# Fitting a helical minibinder to a DUF2505 protein

A binding site that mixes hydrophobic side chains with lysines and exposed backbone poses a chemical problem: a binder must cover the oily surface without stranding polar groups away from water. The target here, a DUF2505 domain-containing protein from Nocardioidaceae, presented such a site to a 64-residue minibinder. Every structure and outcome below reflects a model's prediction, and none was measured in a laboratory.

Target sequence: MKFSFSMSYDAAPDRVYAMLGEPEFREQVCAAGYAVRHNVSLTHSGTGMTVVMDQYLPTRGIPPVAAKFVGEELHIVQTEEWSGPEGASLDIAIPGKPGWVKGAITLAAAGSRTVETITGEVKINVPLVGGKLEKMIEQVIEAAMRNEERVGHSWLDGDR

Starting binder: EEEEEEEERERERVRLMIHVLQRILNAAETSPGEEVLEEHKRLIDIVLDTEDSEAIERFFARLR

Modelled complex:
């Protein structure tokens, strides 16, 4: 299943890229998201960078009647490879599970603002329900992006 | 306050999706039987087709 989502920031692309290159920003995104445990590794190289976010997502917060089926955490690893400030490759792995998410990130000026676009594909190799799982994962990805956008707005407004 | 309640409802829905994903992906490792697969399809359909957390709660209440 293919997807495309966009985030908009009231800042020039250089400021947005600088924000994305701050480990503290990545930590704040994970903390404000759904992860109960996370690890951010960010390495600058030339004008590019490599970002790895290792996140463990809890099953808590579900309706009380379903709470008795609380299982293990969902483990995900998000890797971004930025060759420079204009974009990156994106990989979201679910270790040990039959699927993958692969895509690209772009930063583009829109007048005085920046649009960050994430495009990609979700593939889940589970019989009968794989396509439905892909659709569900797409919605989780969008929710995570809306969370990142909100944190980014606050960061760029000076809330650190 | 109404805005905060809507945000919390959406966060709850996302947490439910994460739970369903974890349950089904874990079960896929053991080649679940037909009855389990139908339950998974039903859970996914309800989560995908319903944006109302109260409707989801009513469905889970009936599973008792």
């Amino acid at each position: 299943m293919k997807f495309s989502f966009s985030m908009s920031y009231d800042a020039a692309p250089d400021r947005v890229y600088a924000m994305l290159g701050e480990p503290e920003f990545r930590e704040q995104v994970c903390a404000a998201g759904y992860a109960v445990r996370h690890n951010v590794s960010l390495t600058h190289s030339g004008t590019g960078m490599t970002v790895v976010m290792d996140q463990y997502l809890p099953t808590r917060g579900i309706p009380p009647v379903a709470a008795k089926f609380v299982g293990e955490e969902l483990h995900i690893v998000q890797t971004e490879e930025w060759s420079g400030p204009e974009g990156a490759s994106l990989d979201i792995a679910i270790p040990g599970k039959p699927g993958w998410v692969k895509g690209a990130i772009t930063l583009a000026a829109a007048g005085s603002r920046t649009v960050e676009t994430i495009t990609g594909e979700v593939k889940i190799n589970v019989p009968l329900v794989g396509g439905k799982l892909e659709k569900m994962i797409e919605q989780v990805i969008e929710a995570a992006m809306r969370n990142e956008e909100r944190v980014g707005h606050s960061w760029l407004d000076g809330d650190r | 306050e109404e805005e905060e309640e809507e945000e919390e409802r959406e966060r709850e829905r996302v947490r439910l999706m994460i739970h369903v994903l974890q349950r089904i992906l874990n079960a896929a490792e053991t080649s679940p039987g037909e009855e389990v697969l139908e339950e998974h399809k039903r859970l996914i359909d309800i989560v995908l087709d319903t944006e109302d957390s109260e409707a989801i709660e009513r469905f889970f209440a009936r599973l008792r």

The binder's first helix ran from target Y34 past L74 to K97. Its second lay against the target helix bearing K132 and M136, and its third met the region around target V65. Each step mutated the binder and was compared with the baseline, the best design up to that point.

## Step 1: V14L and L48Y

With V14L and L48Y, the design came out behind in the prediction. Binder V14 had packed against target Y34 and A143, and L48 against target K135 and M136. Either larger side chain may have crowded its site, but the model could not place the variant reliably.

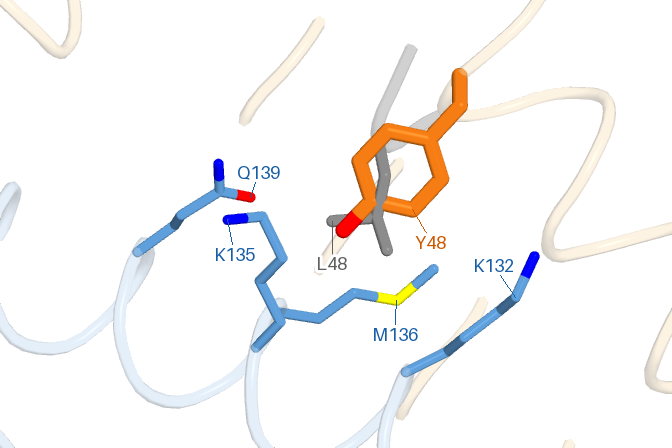
L48Y near target K132, K135, M136 and Q139, with the old side chain gray, the new one orange and target residues blue. These views use one predicted model apiece and draw its polar contacts as dashes; some don't hold up in repeat predictions, and the text doesn't count them.

## Step 2: M17A, L25V and L48E

M17A, L25V and L48E made binding far less likely, by the model, and left no dependable pose. Binder M17 had covered target M136, Q139 and V140, while L25 reached target I94 and K97. Shortening both and charging position 48 probably sacrificed hydrophobic contact.

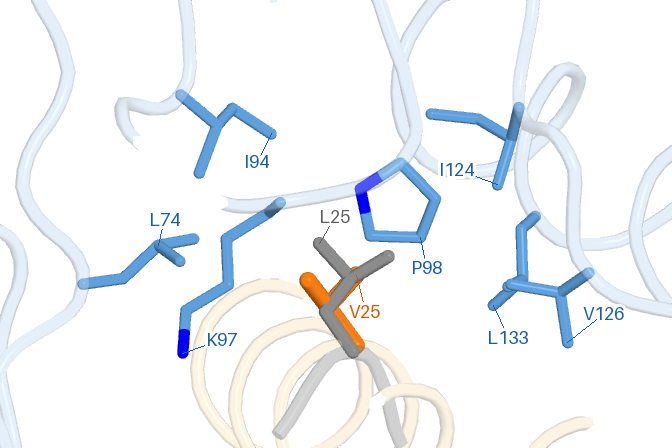
L25V among target L74, I94, K97 and V126.

## Step 3: L16A, Q22M and L25R

After L16A, Q22M and L25R, predicted affinity was much lower and the placement uncertain. Binder L16 had touched target I62, and Q22 had hydrogen-bonded to the backbone of target E72. Methionine cannot replace that bond, and arginine at 25 may have repelled target K97.

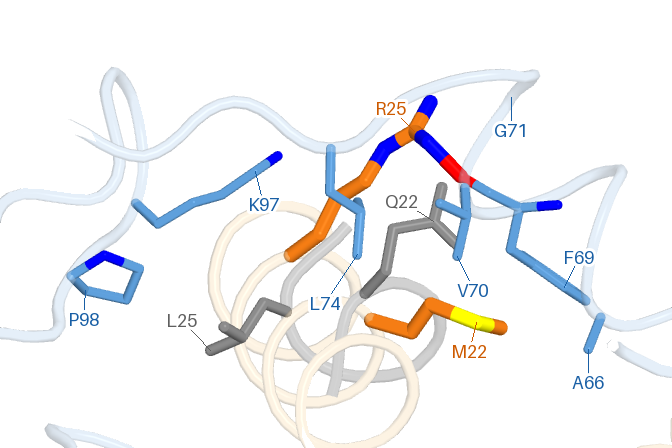
Q22M and L25R near target F69, L74 and K97.

## Step 4: I18L, H19Q and F60N

I18L, H19Q and F60N left predicted affinity about level, so the baseline stayed. Binder L18 kept target Y34 and L57, exchanging L74 for V140. Q19 gave up packing on target T59, I62 and F69 but hydrogen-bonded to the R60 backbone. In the binder's third helix, N60 lost target V65 and A66. Gains and losses may have cancelled.

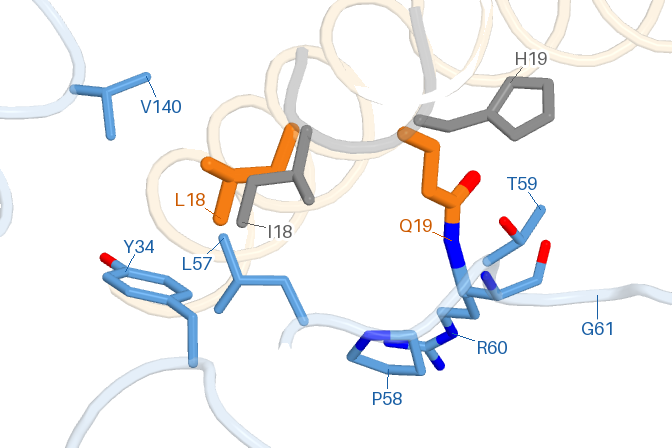
I18L and H19Q beside target Y34, L57, R60 and V140.

## Step 5: E12I, R15L and L21K

The combination of E12I, R15L and L21K fell far behind in the prediction, without a credible pose. Binder E12 had only grazed target G61, and R15 had rested on target Y34 and G61. L21 had packed against target M136 and I137, making a buried lysine charge the likeliest problem.

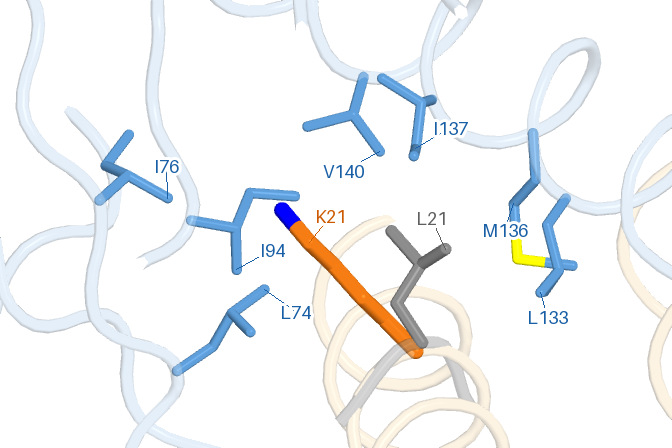
L21K, laid onto the baseline pose, among target L133, M136 and I137.

## Step 6: R11K, H19S and L25K

Carrying R11K, H19S and L25K, the design was far less likely to bind, by the model, which found no settled arrangement. Binder R11 had hydrogen-bonded to the backbone of target A32 and G33, a pattern lysine reproduces poorly. Serine removed the ring at 19, and K25 plausibly clashed in charge with target K97.

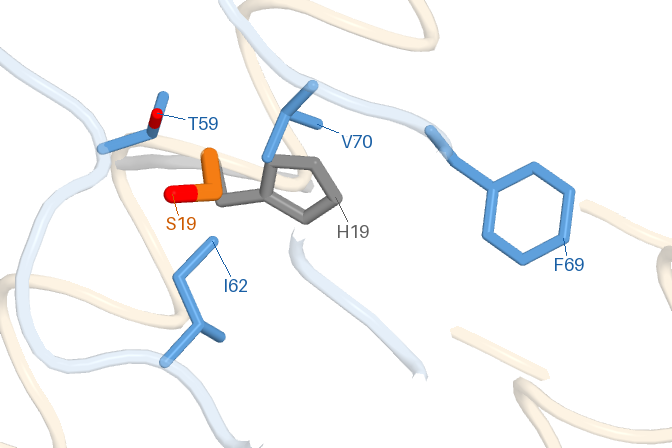
H19S near target T59, I62 and F69.

## Step 7: Q22H, L25E and L37Y

Q22H, L25E and L37Y lowered predicted affinity sharply. Glutamate at 25 might have paired with target K97, but would have been a poor partner for target I94. With no trustworthy pose, its effect could not be separated from changes at binder 22 and at 37, which had packed on target L128.

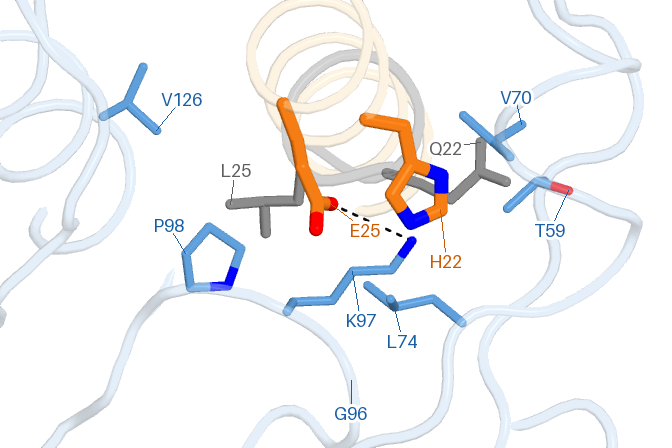
Q22H and L25E near target T59, L74 and K97.

## Step 8: E12P, M17L and K41R

With E12P, M17L and K41R, the prediction hardly moved and the baseline stood. Binder position 12 remained marginal. L17 kept target M136 and V140 while losing Q139, and R41 added target K132 to its contact with V129. The latter two swaps preserved side-chain character, which probably explained the tolerance.

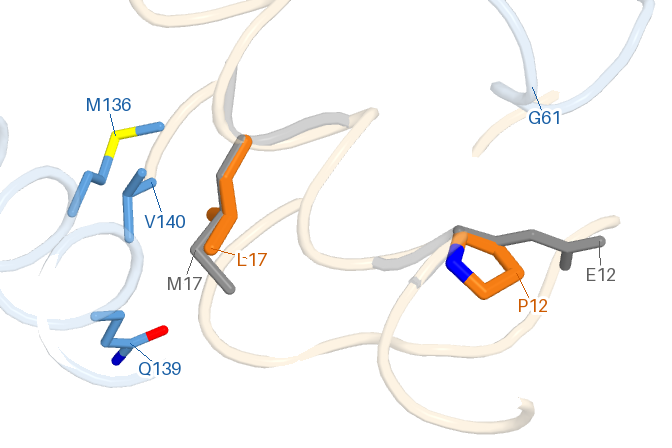
M17L and E12P with target G61, M136, Q139 and V140.

## Step 9: H19L, L25Q and V47F

H19L, L25Q and V47F put the design far behind in the prediction, its pose unresolved. Glutamine brought a polar amide toward target I94, while phenylalanine demanded more room where binder V47 had met target M136. Either could have outweighed the change at 19.

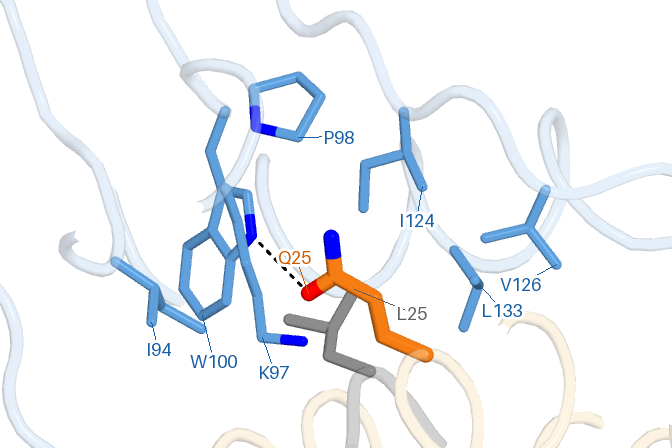
L25Q among target I94, K97, V126 and L133.

## Step 10: L16E, R23I and L25Y

For L16E, R23I and L25Y, predicted affinity was far lower, with no reliable structure. Binder R23 had only brushed target F69. More plausible liabilities were a charge beside target I62 and a bulky ring at 25. Every replacement of binder L25 had fared badly, though always alongside other mutations.

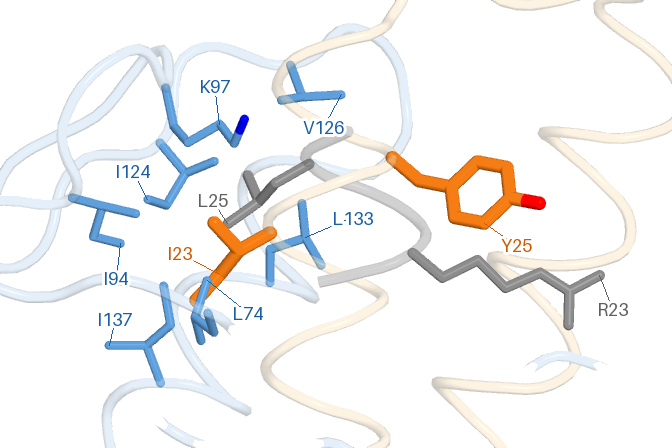
L25Y and R23I, laid onto the baseline pose, with target I94, K97 and V126.

## Step 11: Q22S and L37Y

Q22S and L37Y were about neutral in the prediction and were not kept. Binder S22 retained the backbone bond to target E72 and packing on L74, and Y37 touched target V129 as well as L128. Tolerance of this tyrosine suggested that Q22H or L25E had driven the loss in step 7.

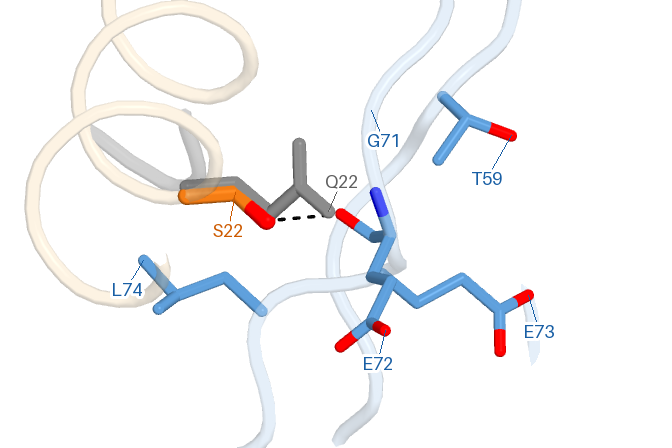
Q22S beside target T59, E72 and L74.

## Step 12: V14I, K41A and A61V

V14I, K41A and A61V came out ahead in the prediction and formed the new baseline. Binder I14 added target V140 to Y34 and A143, V61 packed more firmly on target V65, and A41 touched target K132 instead of V129. Fuller packing and one less positive charge near that lysine may both have helped, even though binder Q22 lost its backbone bond.

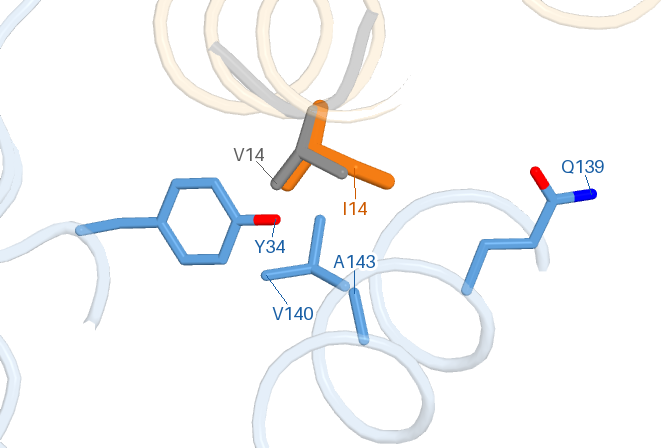
V14I among target Y34, V140 and A143.

## Step 13: M17K and F60L

With M17K and F60L, predicted affinity was higher, and both were carried forward. Binder K17 lost target V140 but still packed on M136 and hydrogen-bonded to Q139, replacing binder R13 in that role. Lysine's hydrocarbon stem and polar tip seemed to suit this boundary. L60 gave up target P63 and A66 and merely grazed I62, so its contacts offered no explanation for the gain.

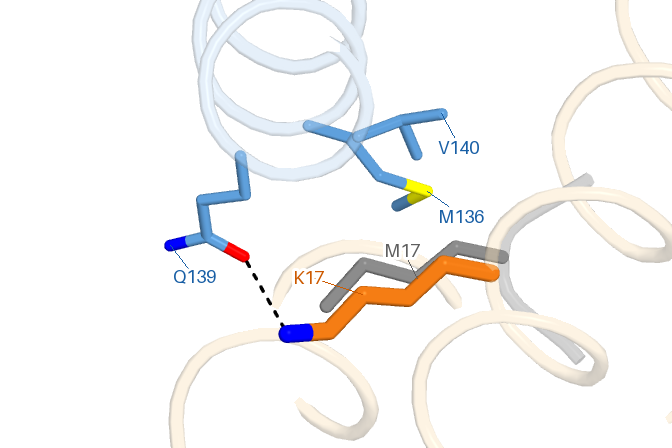
M17K beside target M136, Q139 and V140.

## Step 14: R11E, E29Y and L37E

R11E, E29Y and L37E made the design much less likely to bind, by the model. Binder E11 lost the backbone bonds to target A32 and G33, apparently worth more than relief from repulsion by target R150. Y29 packed on target G96 and K97 without the former salt bridge, and E37 no longer held target P127 and L128.

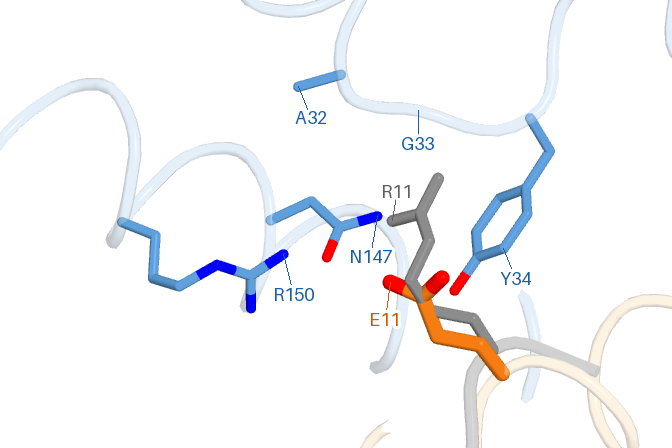
R11E near target A32, G33, Y34 and R150.

## Step 15: R15K, R23P and L48F

Together, R15K, R23P and L48F came out far behind in the prediction and gave no dependable pose. Binder R15 had packed on target Y34, R23 on target F69, and L48 on target M136. Proline probably disrupted the first helix, and phenylalanine may have been too bulky at 48.

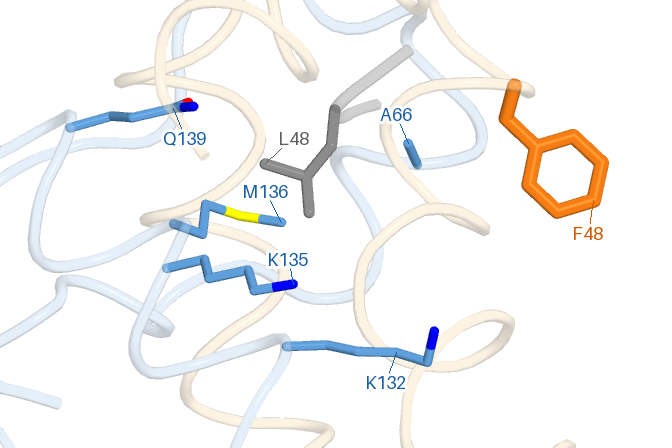
L48F, laid onto the baseline pose, near target K132, K135 and M136.

## Step 16: R15L and H19L

After R15L and H19L, predicted affinity was essentially unchanged, and the baseline remained. Binder L15 kept target Y34 and added I62, while L19 traded target T59 and I62 for F69. Both leucines were tolerated here, pointing suspicion toward their companions in steps 5 and 9.

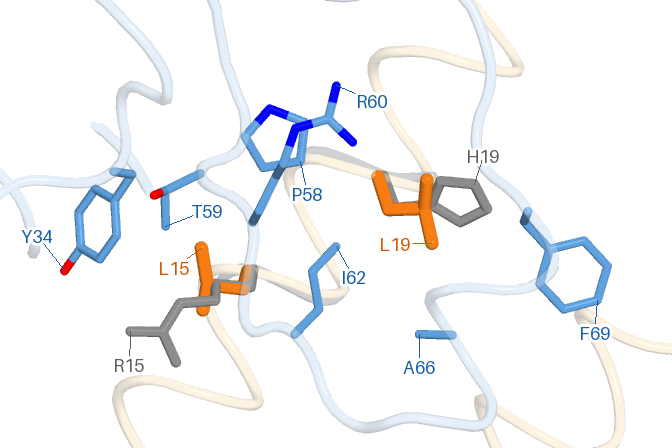
H19L and R15L with target Y34, T59, I62 and F69.

## Step 17: R15L, E29V and S53N

By the model, R15L, E29V and S53N made binding more likely, and this design became the baseline. Binder L15 packed on target Y34 and P58, both suitable partners for leucine. V29 kept touching target K97 without a salt bridge, and N53 made no steady contact. Binder L48 gained packing on target K132 and a backbone hydrogen bond to Q139. No single mutation could be credited.

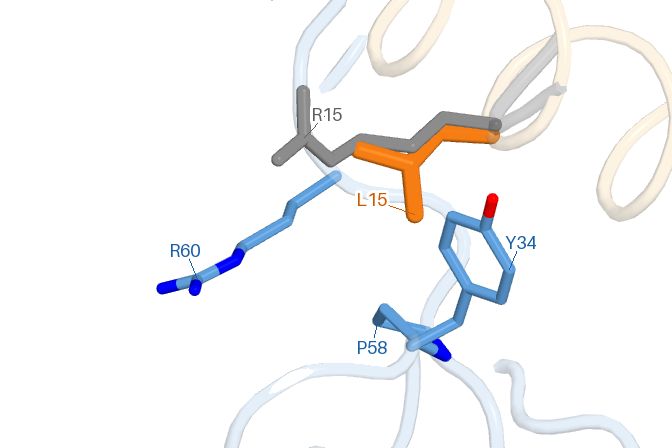
R15L near target Y34, P58 and R60.

## Step 18: L16P and L60Q

L16P and L60Q gave a much lower predicted affinity. Both leucines had only skimmed target I62, so losing those contacts explained little. Proline may instead have distorted the first helix, since binder R11 lost its bond to target A32 and K17 its bond to target Q139.

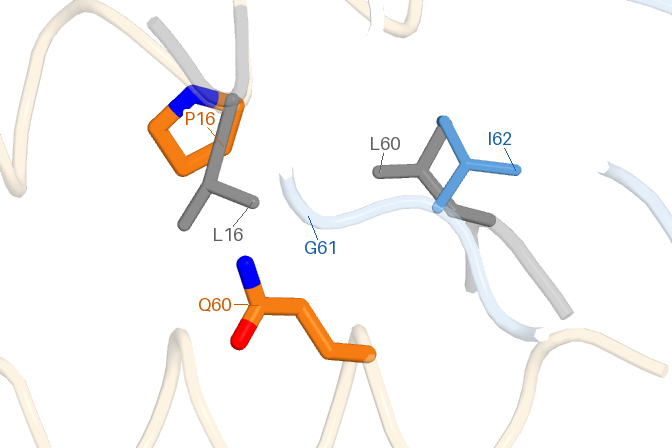
L16P and L60Q near target G61 and I62.

## Step 19: L15H, L21F and V47A

With L15H, L21F and V47A, the design fell far behind in the prediction. Binder H15 added target R60, and F21 reached target L74, I94 and I124 but left M136, which A47 now scarcely touched. Binder I18 also lost target L74. The larger ring may have displaced neighboring packing, so wider contact did not mean better fit.

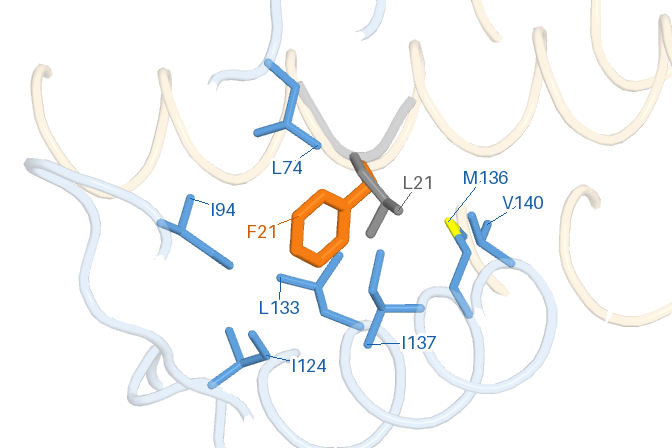
L21F among target L74, I94, I124, L133 and M136.

## The resulting design

The best design came from step 17 and carried V14I, R15L, M17K, E29V, K41A, S53N, F60L and A61V. It came out far ahead of the start in the prediction, with a confidently modelled interface.

Final binder: EEEEEEEERERERILLKIHVLQRILNAAVTSPGEEVLEEHARLIDIVLDTEDNEAIERFLVRLR

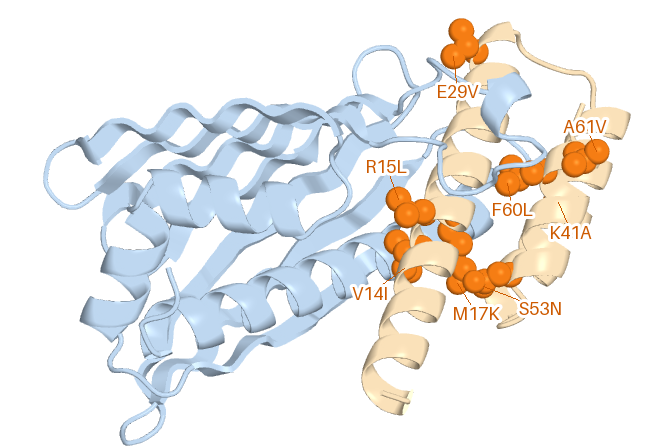
The whole final complex, target pale blue and binder pale orange, with side chains that differ from the start as orange spheres.

## What this target wants

The predictions favored an aliphatic face on the binder's first helix: I14, L15 and I18 around target Y34, L21 and I24 against target L133, and L25 against target K97. On the second helix, they favored hydrophobic residues at 37 and 44, with V47 and L48 covering target M136.

Polar groups were favored at the margins: binder R11 for the backbone of target A32 and G33, K17 for target Q139, N26 for target K97, and D45 for target K132. Binder positions 19 and 22 accepted some variation, and the salt bridge from 29 appeared dispensable.

The predictions argued against charge or aromatic bulk at binder 21 and 48, replacing R11 or L25, resizing V47, and proline at 16 or 23. Because mutations always came in groups, these preferences remained inferences about each position.